Mutating a minibinder against a Clostridium sigma factor

The target is an RNA polymerase sigma-70 factor of the ECF subfamily, from Clostridium.

Target sequence: MINDENLVSELKKHNKDALAYLIKKYGNILMKVSYSVLEDKETSMECVNDAFLRIWDNIDSFKGENGKFTTWIIVITRRIAIDEFRKNSKKNSNLPLEEAITKSSLDNIETQIEDKEFKDKILEEINSMEPINREIFLRRFFLDQTIKDIATSMNLTVSTISNRILRGKKKLGVLFREEVI

Starting binder: ERIKQVIELAKQFMSPDELEAFKKFLANGGEVEGDEELADLLFALYIALAEVVAKNNGDDEDSQ

Predicted starting complex, target first:
Amino acid sequence: MINDENLVSELKKHNKDALAYLIKKYGNILMKVSYSVLEDKETSMECVNDAFLRIWDNIDSFKGENGKFTTWIIVITRRIAIDEFRKNSKKNSNLPLEEAITKSSLDNIETQIEDKEFKDKILEEINSMEPINREIFLRRFFLDQTIKDIATSMNLTVSTISNRILRGKKKLGVLFREEVI
Amino acid sequence: ERIKQVIELAKQFMSPDELEAFKKFLANGGEVEGDEELADLLFALYIALAEVVAKNNGDDEDSQ
């Protein structure tokens, strides 16, 4: 019998009952996560299906405790959605065009913040950062780029990227404490 | 208010242990002592869920 306690171990055994359980438990949230990126039902469903297949195929690589599994699958799904968003320009063959697609994603996030229906103090603070810091944060946390990739893309050092992220996270930490208390 | 909505969304799919760790991350200002990778992961999780909450204000419309 598949439950939350044995889900990961049964997935590692490639028990298809565990896959059915996974889809039933997480399908709705993964669809919402995908849709928040892709804003299209059909591509979002494809993303969720791909996420479940990747989880199924790569569960042996999952080294975390059961307590990190949910976070892991959401991050994977979001990464797939972002990658799928970039593929929307399949006929584009140039590297500068990939940067343009990345820039368009950043602009969409900024537009969502400006529309006031997006009243999250953390996201508003990110949007109010100096432009270079804001771009670093959006690339790191909205687009799930690694620090190394961000440094390469922005032509800055890894140390610079890391330090600006650290400072920004400390600044945001005040807002987290205020909201949770 | 948005952080509380994010926590309520997280309750729908996170185990109690996962939710407690997420709540501690938020209460500690986005830090996890001794585990910066987890802190970055939980930050990314917060962003993903905040985007979901923002899109889903009002109704949860099933587009079947």
């Amino acid at each position: 019998m598949i439950n939350d306690e044995n889900l990961v171990s049964e997935l590692k055994k490639h028990n298809k009952d565990a896959l059915a359980y996974l889809i039933k438990k997480y399908g709705n949230i993964l669809m919402k996560v995908s849709y928040s990126v892709l804003e299209d039902k059909e591509t979002s469903m494809e993303c969720v299906n791909d996420a479940f297949l990747r989880i199924w195929d790569n569960i042996d690589s999952f080294k975390g405790e059961n307590g990190k599994f949910t976070t892991w699958i959401i991050v994977i799904t979001r990464r797939i959605a972002i990658d799928e968003f970039r593929k929307n320009s399949k006929k584009n063959s140039n590297l500068p065009l990939e940067e343009a697609i990345t820039k368009s994603s950043l602009d969409n996030i900024e537009t969502q913040i400006e529309d006031k229906e997006f009243k999250d103090k953390i996201l508003e603070e990110i949007n109010s950062m100096e432009p270079i810091n804001r771009e670093i944060f959006l690339r790191r946390f909205f687009l799930d780029q690694t620090i190394k990739d961000i440094a390469t893309s922005m032509n800055l050092t890894v140390s610079t990227i890391s330090n600006r992220i650290l400072r920004g996270k400390k600044k945001l930490g005040v807002l987290f404490r205020e909201e949770v208390i | 208010e948005r952080i509380k909505q994010v926590i309520e969304l997280a309750k729908q799919f996170m185990s109690p242990d996962e939710l407690e760790a997420f709540k501690k991350f938020l209460a500690n200002g986005g830090e996890v002592e001794g585990d910066e990778e987890l802190a970055d992961l939980l930050f990314a999780l917060y962003i993903a869920l905040a985007e979901v909450v923002a899109k889903n204000n009002g109704d949860d419309e099933d587009s079947q």

All structures and binding outcomes here are computed by a model, and none is measured.

1. Problem: The starting binder is the current lead. What does E51I, in its third helix, do? Solution: Predicted binding is about the same, so the mutation is not kept. Glu51 forms a salt bridge with the target's Arg78 and touches Phe142, whereas isoleucine lies against Phe118 and Phe142. The added nonpolar contact may offset the lost charge pair.

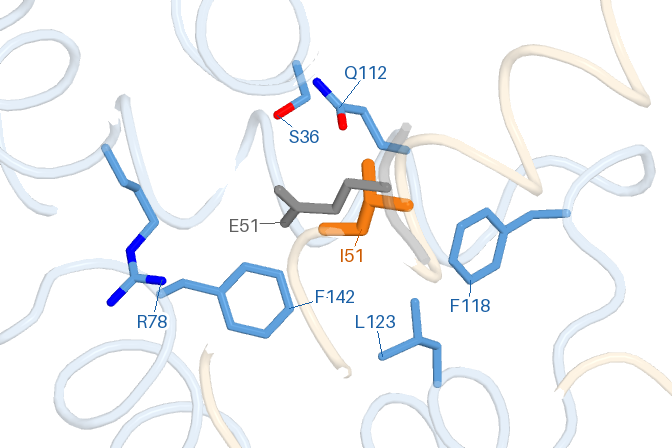
E51I, with the old side chain gray, the new one orange, and target residues including Arg78, Phe118 and Phe142 blue. The close-ups each come from a single predicted structure, whose polar contacts are dashed; only those that persist from model to model count as bonds in the text.

2. Problem: How does G29V, in a binder loop, fare? Solution: Predicted binding is far weaker. Glycine only grazes the target's Lys169, Gly173, Phe176 and Arg177, and the valine variant cannot be placed reliably. The loop may lack room for a side chain, or need a backbone shape that glycine adopts most easily.

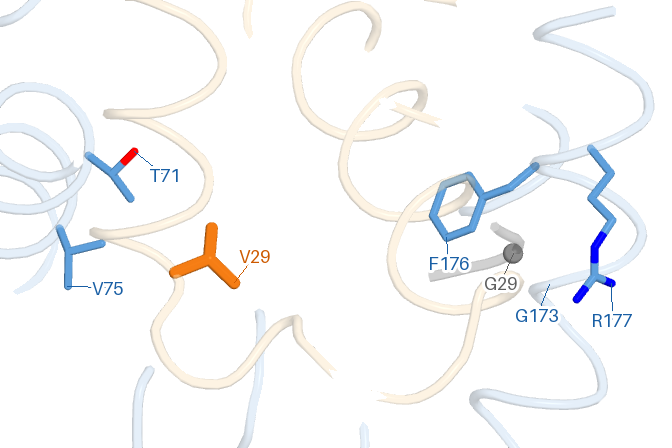
G29V laid onto the earlier pose, with target Gly173, Phe176 and Arg177.

3. Problem: What follows from F43M in the third helix? Solution: Predicted binding hardly moves, and the current lead stays. Both side chains meet the target's Phe141, Leu172 and Phe176, while methionine trades Lys169 for Phe137. This hydrophobic patch seems to accept a flexible nonpolar chain as readily as a ring.

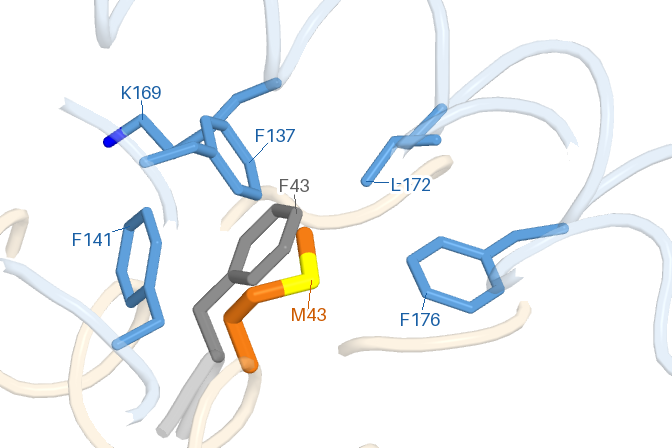
F43M among target Phe137, Phe141, Leu172 and Phe176.

4. Problem: Q64M changes the binder's last residue. What happens? Solution: Predicted binding stays level, and Gln64 is retained. Glutamine has no stable partner, while methionine reaches the target's Met31. A contact made by a presumably mobile chain end may be worth little.

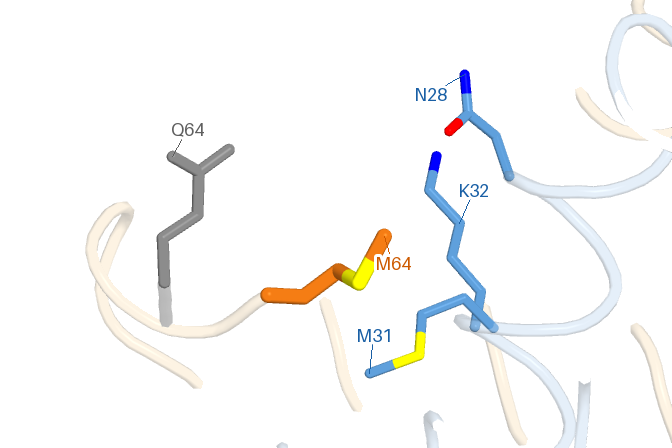
Q64M near target Asn28, Met31 and Lys32, with the old binder laid onto the new pose.

5. Problem: What if R2I, in the first helix, accompanies F43M? Solution: Predicted binding is essentially unchanged, so neither is kept. Isoleucine rests against the target's Asp120 as arginine does, and methionine covers phenylalanine's partners plus the target's Phe137. Such similar contacts fit the similar outcome.

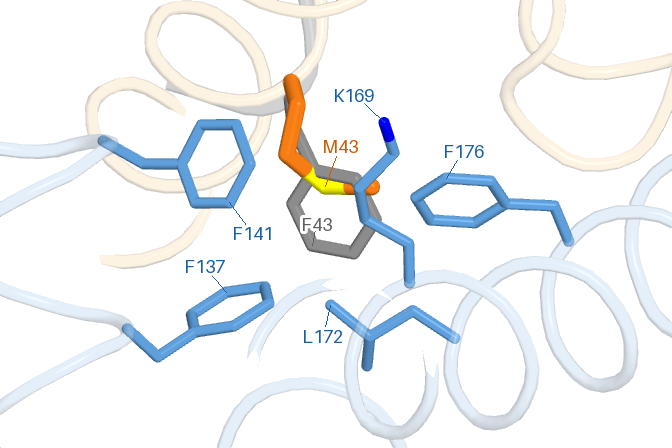
F43M in the double mutant, with target Phe137, Phe141, Lys169 and Phe176.

6. Problem: How does the binder respond to E18K in the second helix with A44L in the third? Solution: Predicted binding is much weaker, and no trustworthy complex emerges. In the current lead, Glu18 hydrogen bonds to the target's Thr70, including its backbone, and Ala44 just brushes the target's Phe141. Lysine cannot accept hydrogen bonds as glutamate does, and leucine may crowd its site, but the two effects cannot be separated.

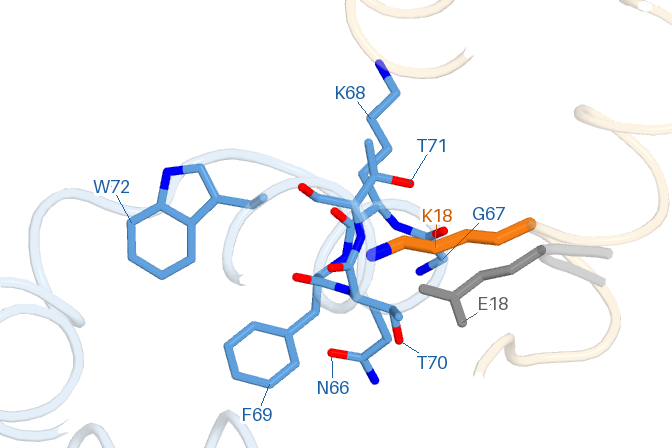
E18K laid onto the earlier pose, beside target Gly67, Lys68 and Thr70.

7. Problem: F13Y adds a hydroxyl to a ring in the first helix. What is the result? Solution: Predicted binding is stronger, and this variant becomes the current lead. The ring stays against the target's Tyr26 and Ile29 but no longer leans on Thr70 and Ile74. Elsewhere, binder Phe43 gains the target's Phe137. The hydroxyl may suit a partly polar site, though the contacts do not clearly explain the gain.

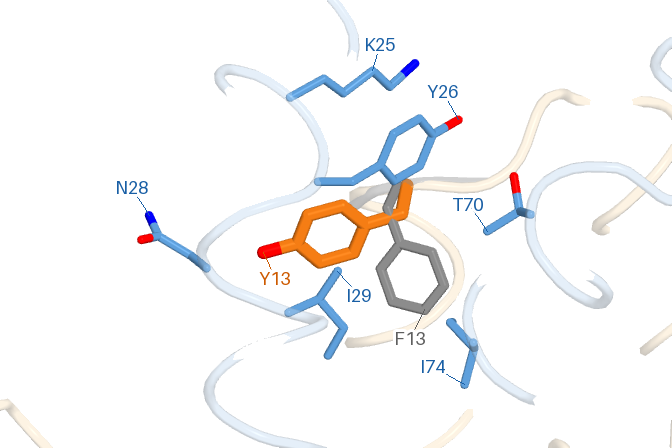
F13Y with target Tyr26, Ile29, Thr70 and Ile74.

8. Problem: What does V52W do in the third helix? Solution: It leaves predicted binding about where it is and is not adopted. Valine touches the target's Lys32 and Val33, while tryptophan keeps only Lys32. Binder Ala48 picks up the target's Val33, so gains and losses may cancel.

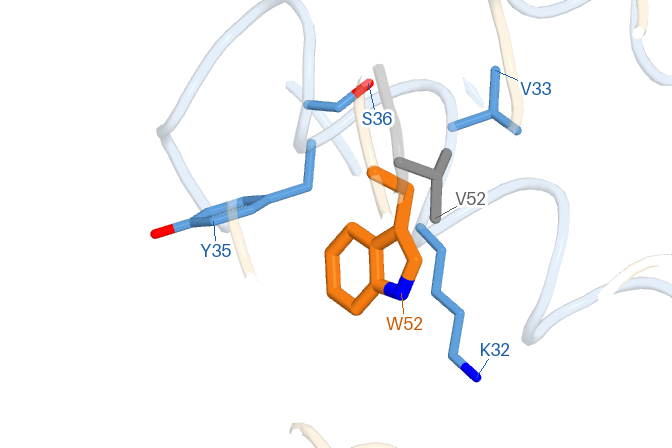
V52W beside target Lys32, Val33, Tyr35 and Ser36.

9. Problem: What about V52N at the same position? Solution: Predicted binding is weaker, so Val52 stays. Asparagine hydrogen bonds to the target's Ser36 and the backbone of Lys32, but loses Val33. Since tryptophan also loses that contact without penalty, the likelier cost is polarity: the new bonds may not repay stripping water from an amide.

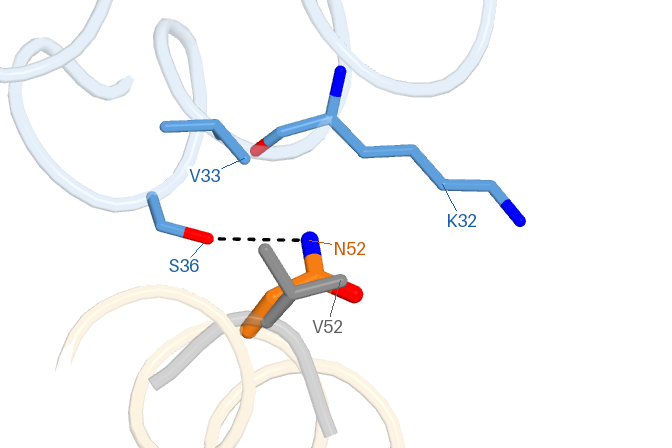
V52N beside target Lys32, Val33 and Ser36.

10. Problem: How does E18A, in the second helix, compare with the current lead? Solution: It gives weaker predicted binding and is dropped. Glutamate hydrogen bonds to the target's Thr70 side chain and the backbone of Phe69 and Thr70, whereas alanine merely touches Gly67. The carboxylate probably caps the start of a target helix, where backbone NH groups need partners.

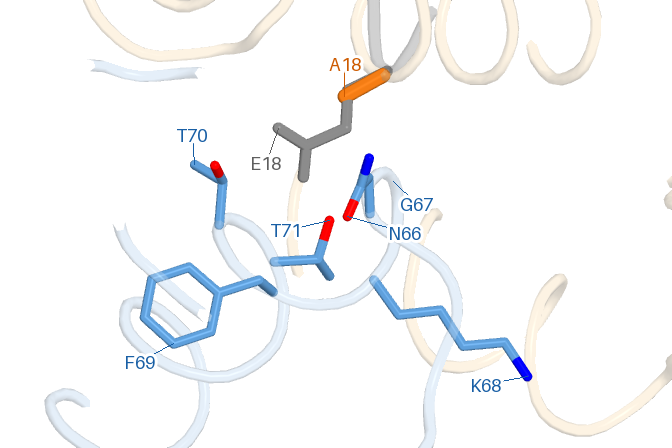
E18A with target Gly67, Phe69 and Thr70.

11. Problem: What comes of combining R2I and E51I, in the first and third helices? Solution: The pair makes predicted binding stronger, and both enter the current lead. Ile2 exchanges arginine's contact with the target's Asp120 for contact and a backbone hydrogen bond with Glu117. Ile51 gives up the salt bridge to the target's Arg78 and nestles among Ile113, Phe118 and Phe142. Neither mutation earns sole credit, since trials 1 and 5 show no gain and neither is tested singly alongside binder Tyr13.

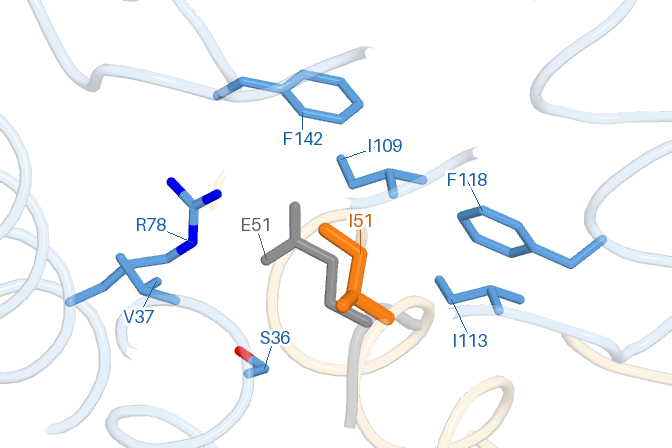
E51I with target Arg78, Ile113, Phe118 and Phe142.

12. Problem: I3Y in the first helix comes with G29Y in a loop. What happens? Solution: Predicted binding is far weaker, with no dependable binding arrangement. In the current lead, Ile3 sits against the target's Phe176 and Glu179, and binder Gly29 skims the surface nearby. Trial 2 makes the loss of glycine a plausible cause, although tyrosine at position 3 may also contribute.

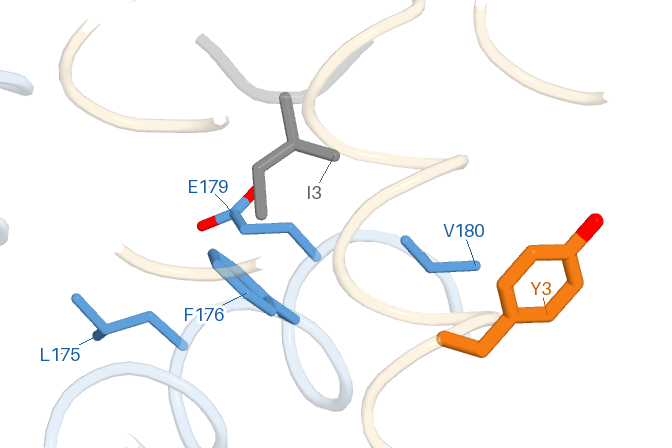
I3Y laid onto the earlier pose, near target Phe176, Glu179 and Val180.

13. Problem: What is the effect of A44Q in the third helix? Solution: Predicted binding is weaker, and the current lead stands. Alanine lightly touches the target's Phe141, and glutamine adds only glancing contact with Val75, Arg140 and Asp144. Meanwhile, binder Glu1 and Ile2 lose their hold on the target's Glu117, with Glu1 bonding to the target's Glu179 instead. That distant shift may account for the loss.

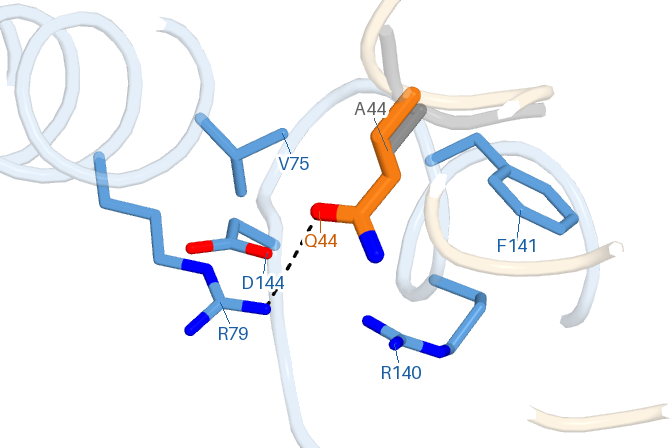
A44Q with target Val75, Arg140, Phe141 and Asp144.

14. Problem: How does E1M, at the binder's N terminus, fare? Solution: Stronger predicted binding makes it the current lead. Glu1 has a backbone hydrogen bond to the target's Glu117 but lies near the like-charged Glu179. Methionine gives up that bond and settles against Glu179, so relief of charge repulsion is a likely reason.

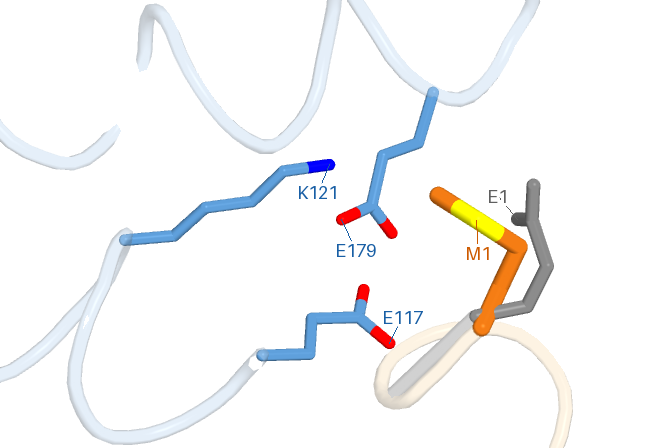
E1M with target Glu117, Lys121 and Glu179.

15. Problem: What does A44Q do in this current lead? Solution: Predicted binding is stronger, and the mutation is carried forward. Alanine here contacts the target's Val75, while glutamine spans Val75 and Phe141, with no contacts lost elsewhere. Only binder position 1 differs from trial 13, so Met1 may steady a pose in which the longer side chain fits.

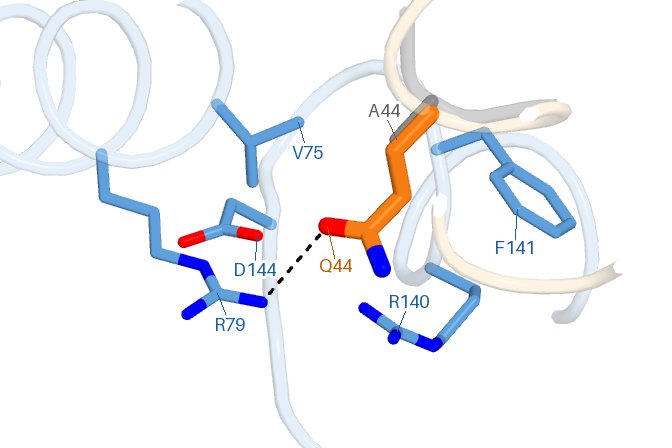
A44Q with target Val75, Arg79, Arg140 and Phe141.

16. Problem: What follows from Y13W in the first helix? Solution: Predicted binding is much weaker, so Tyr13 remains. Tryptophan still meets the target's Tyr26 and Ile29 and keeps a backbone hydrogen bond with Lys25, but loses those with Tyr26 and Thr70. Binder Glu18 also loses contacts with the target's Lys68, Thr70 and Thr71. The larger ring may dislodge this region, at a cost that a new salt bridge from binder Asp35 to target Lys68 does not appear to cover.

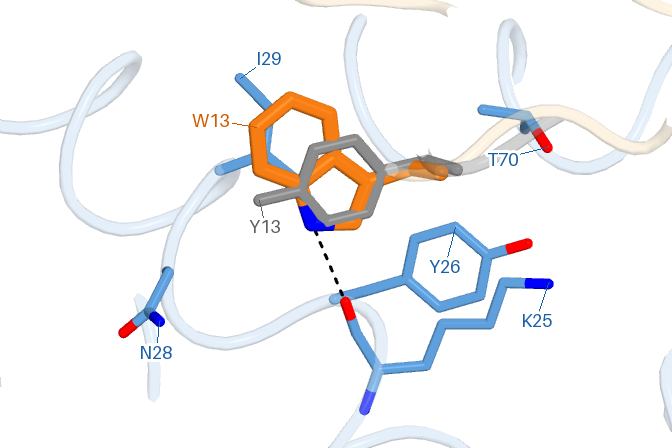
Y13W with target Lys25, Tyr26, Ile29 and Thr70.

The best design comes from trial 15 and carries E1M, R2I, F13Y, A44Q and E51I. Its predicted binding is far stronger than the starting binder's, and its interface is modelled with confidence.

Final binder: MIIKQVIELAKQYMSPDELEAFKKFLANGGEVEGDEELADLLFQLYIALAIVVAKNNGDDEDSQ

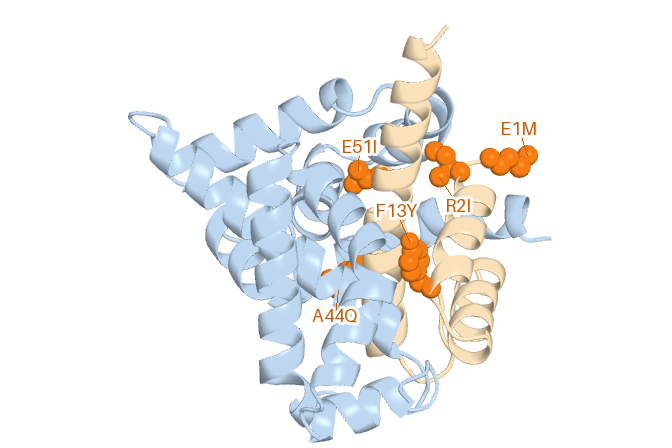
The final complex, with the target pale blue, the binder pale orange, and side chains that differ from the start as orange spheres.

The predictions favor a largely nonpolar face on the binder's third helix. Phenylalanine or methionine at position 43 suits the target's Phe137, Phe141, Leu172 and Phe176. Isoleucine at 51 fits the target's Ile113, Phe118 and Phe142, and is favored together with isoleucine at 2. Position 52 accepts valine or tryptophan. Around this face, binder Glu36, Asp40 and Lys55 form modelled salt bridges, though no trial tests them.

Elsewhere, the predictions favor glutamate at 18 for hydrogen bonding around the target's Thr70, tyrosine at 13 beside the target's Tyr26 and Ile29, and glycine at 29. They prefer uncharged methionine at 1, near the target's Glu179, and favor glutamine at 44 only with that methionine present. They argue against tryptophan at 13, asparagine at 52, bulk at 29 and removal of the carboxylate at 18.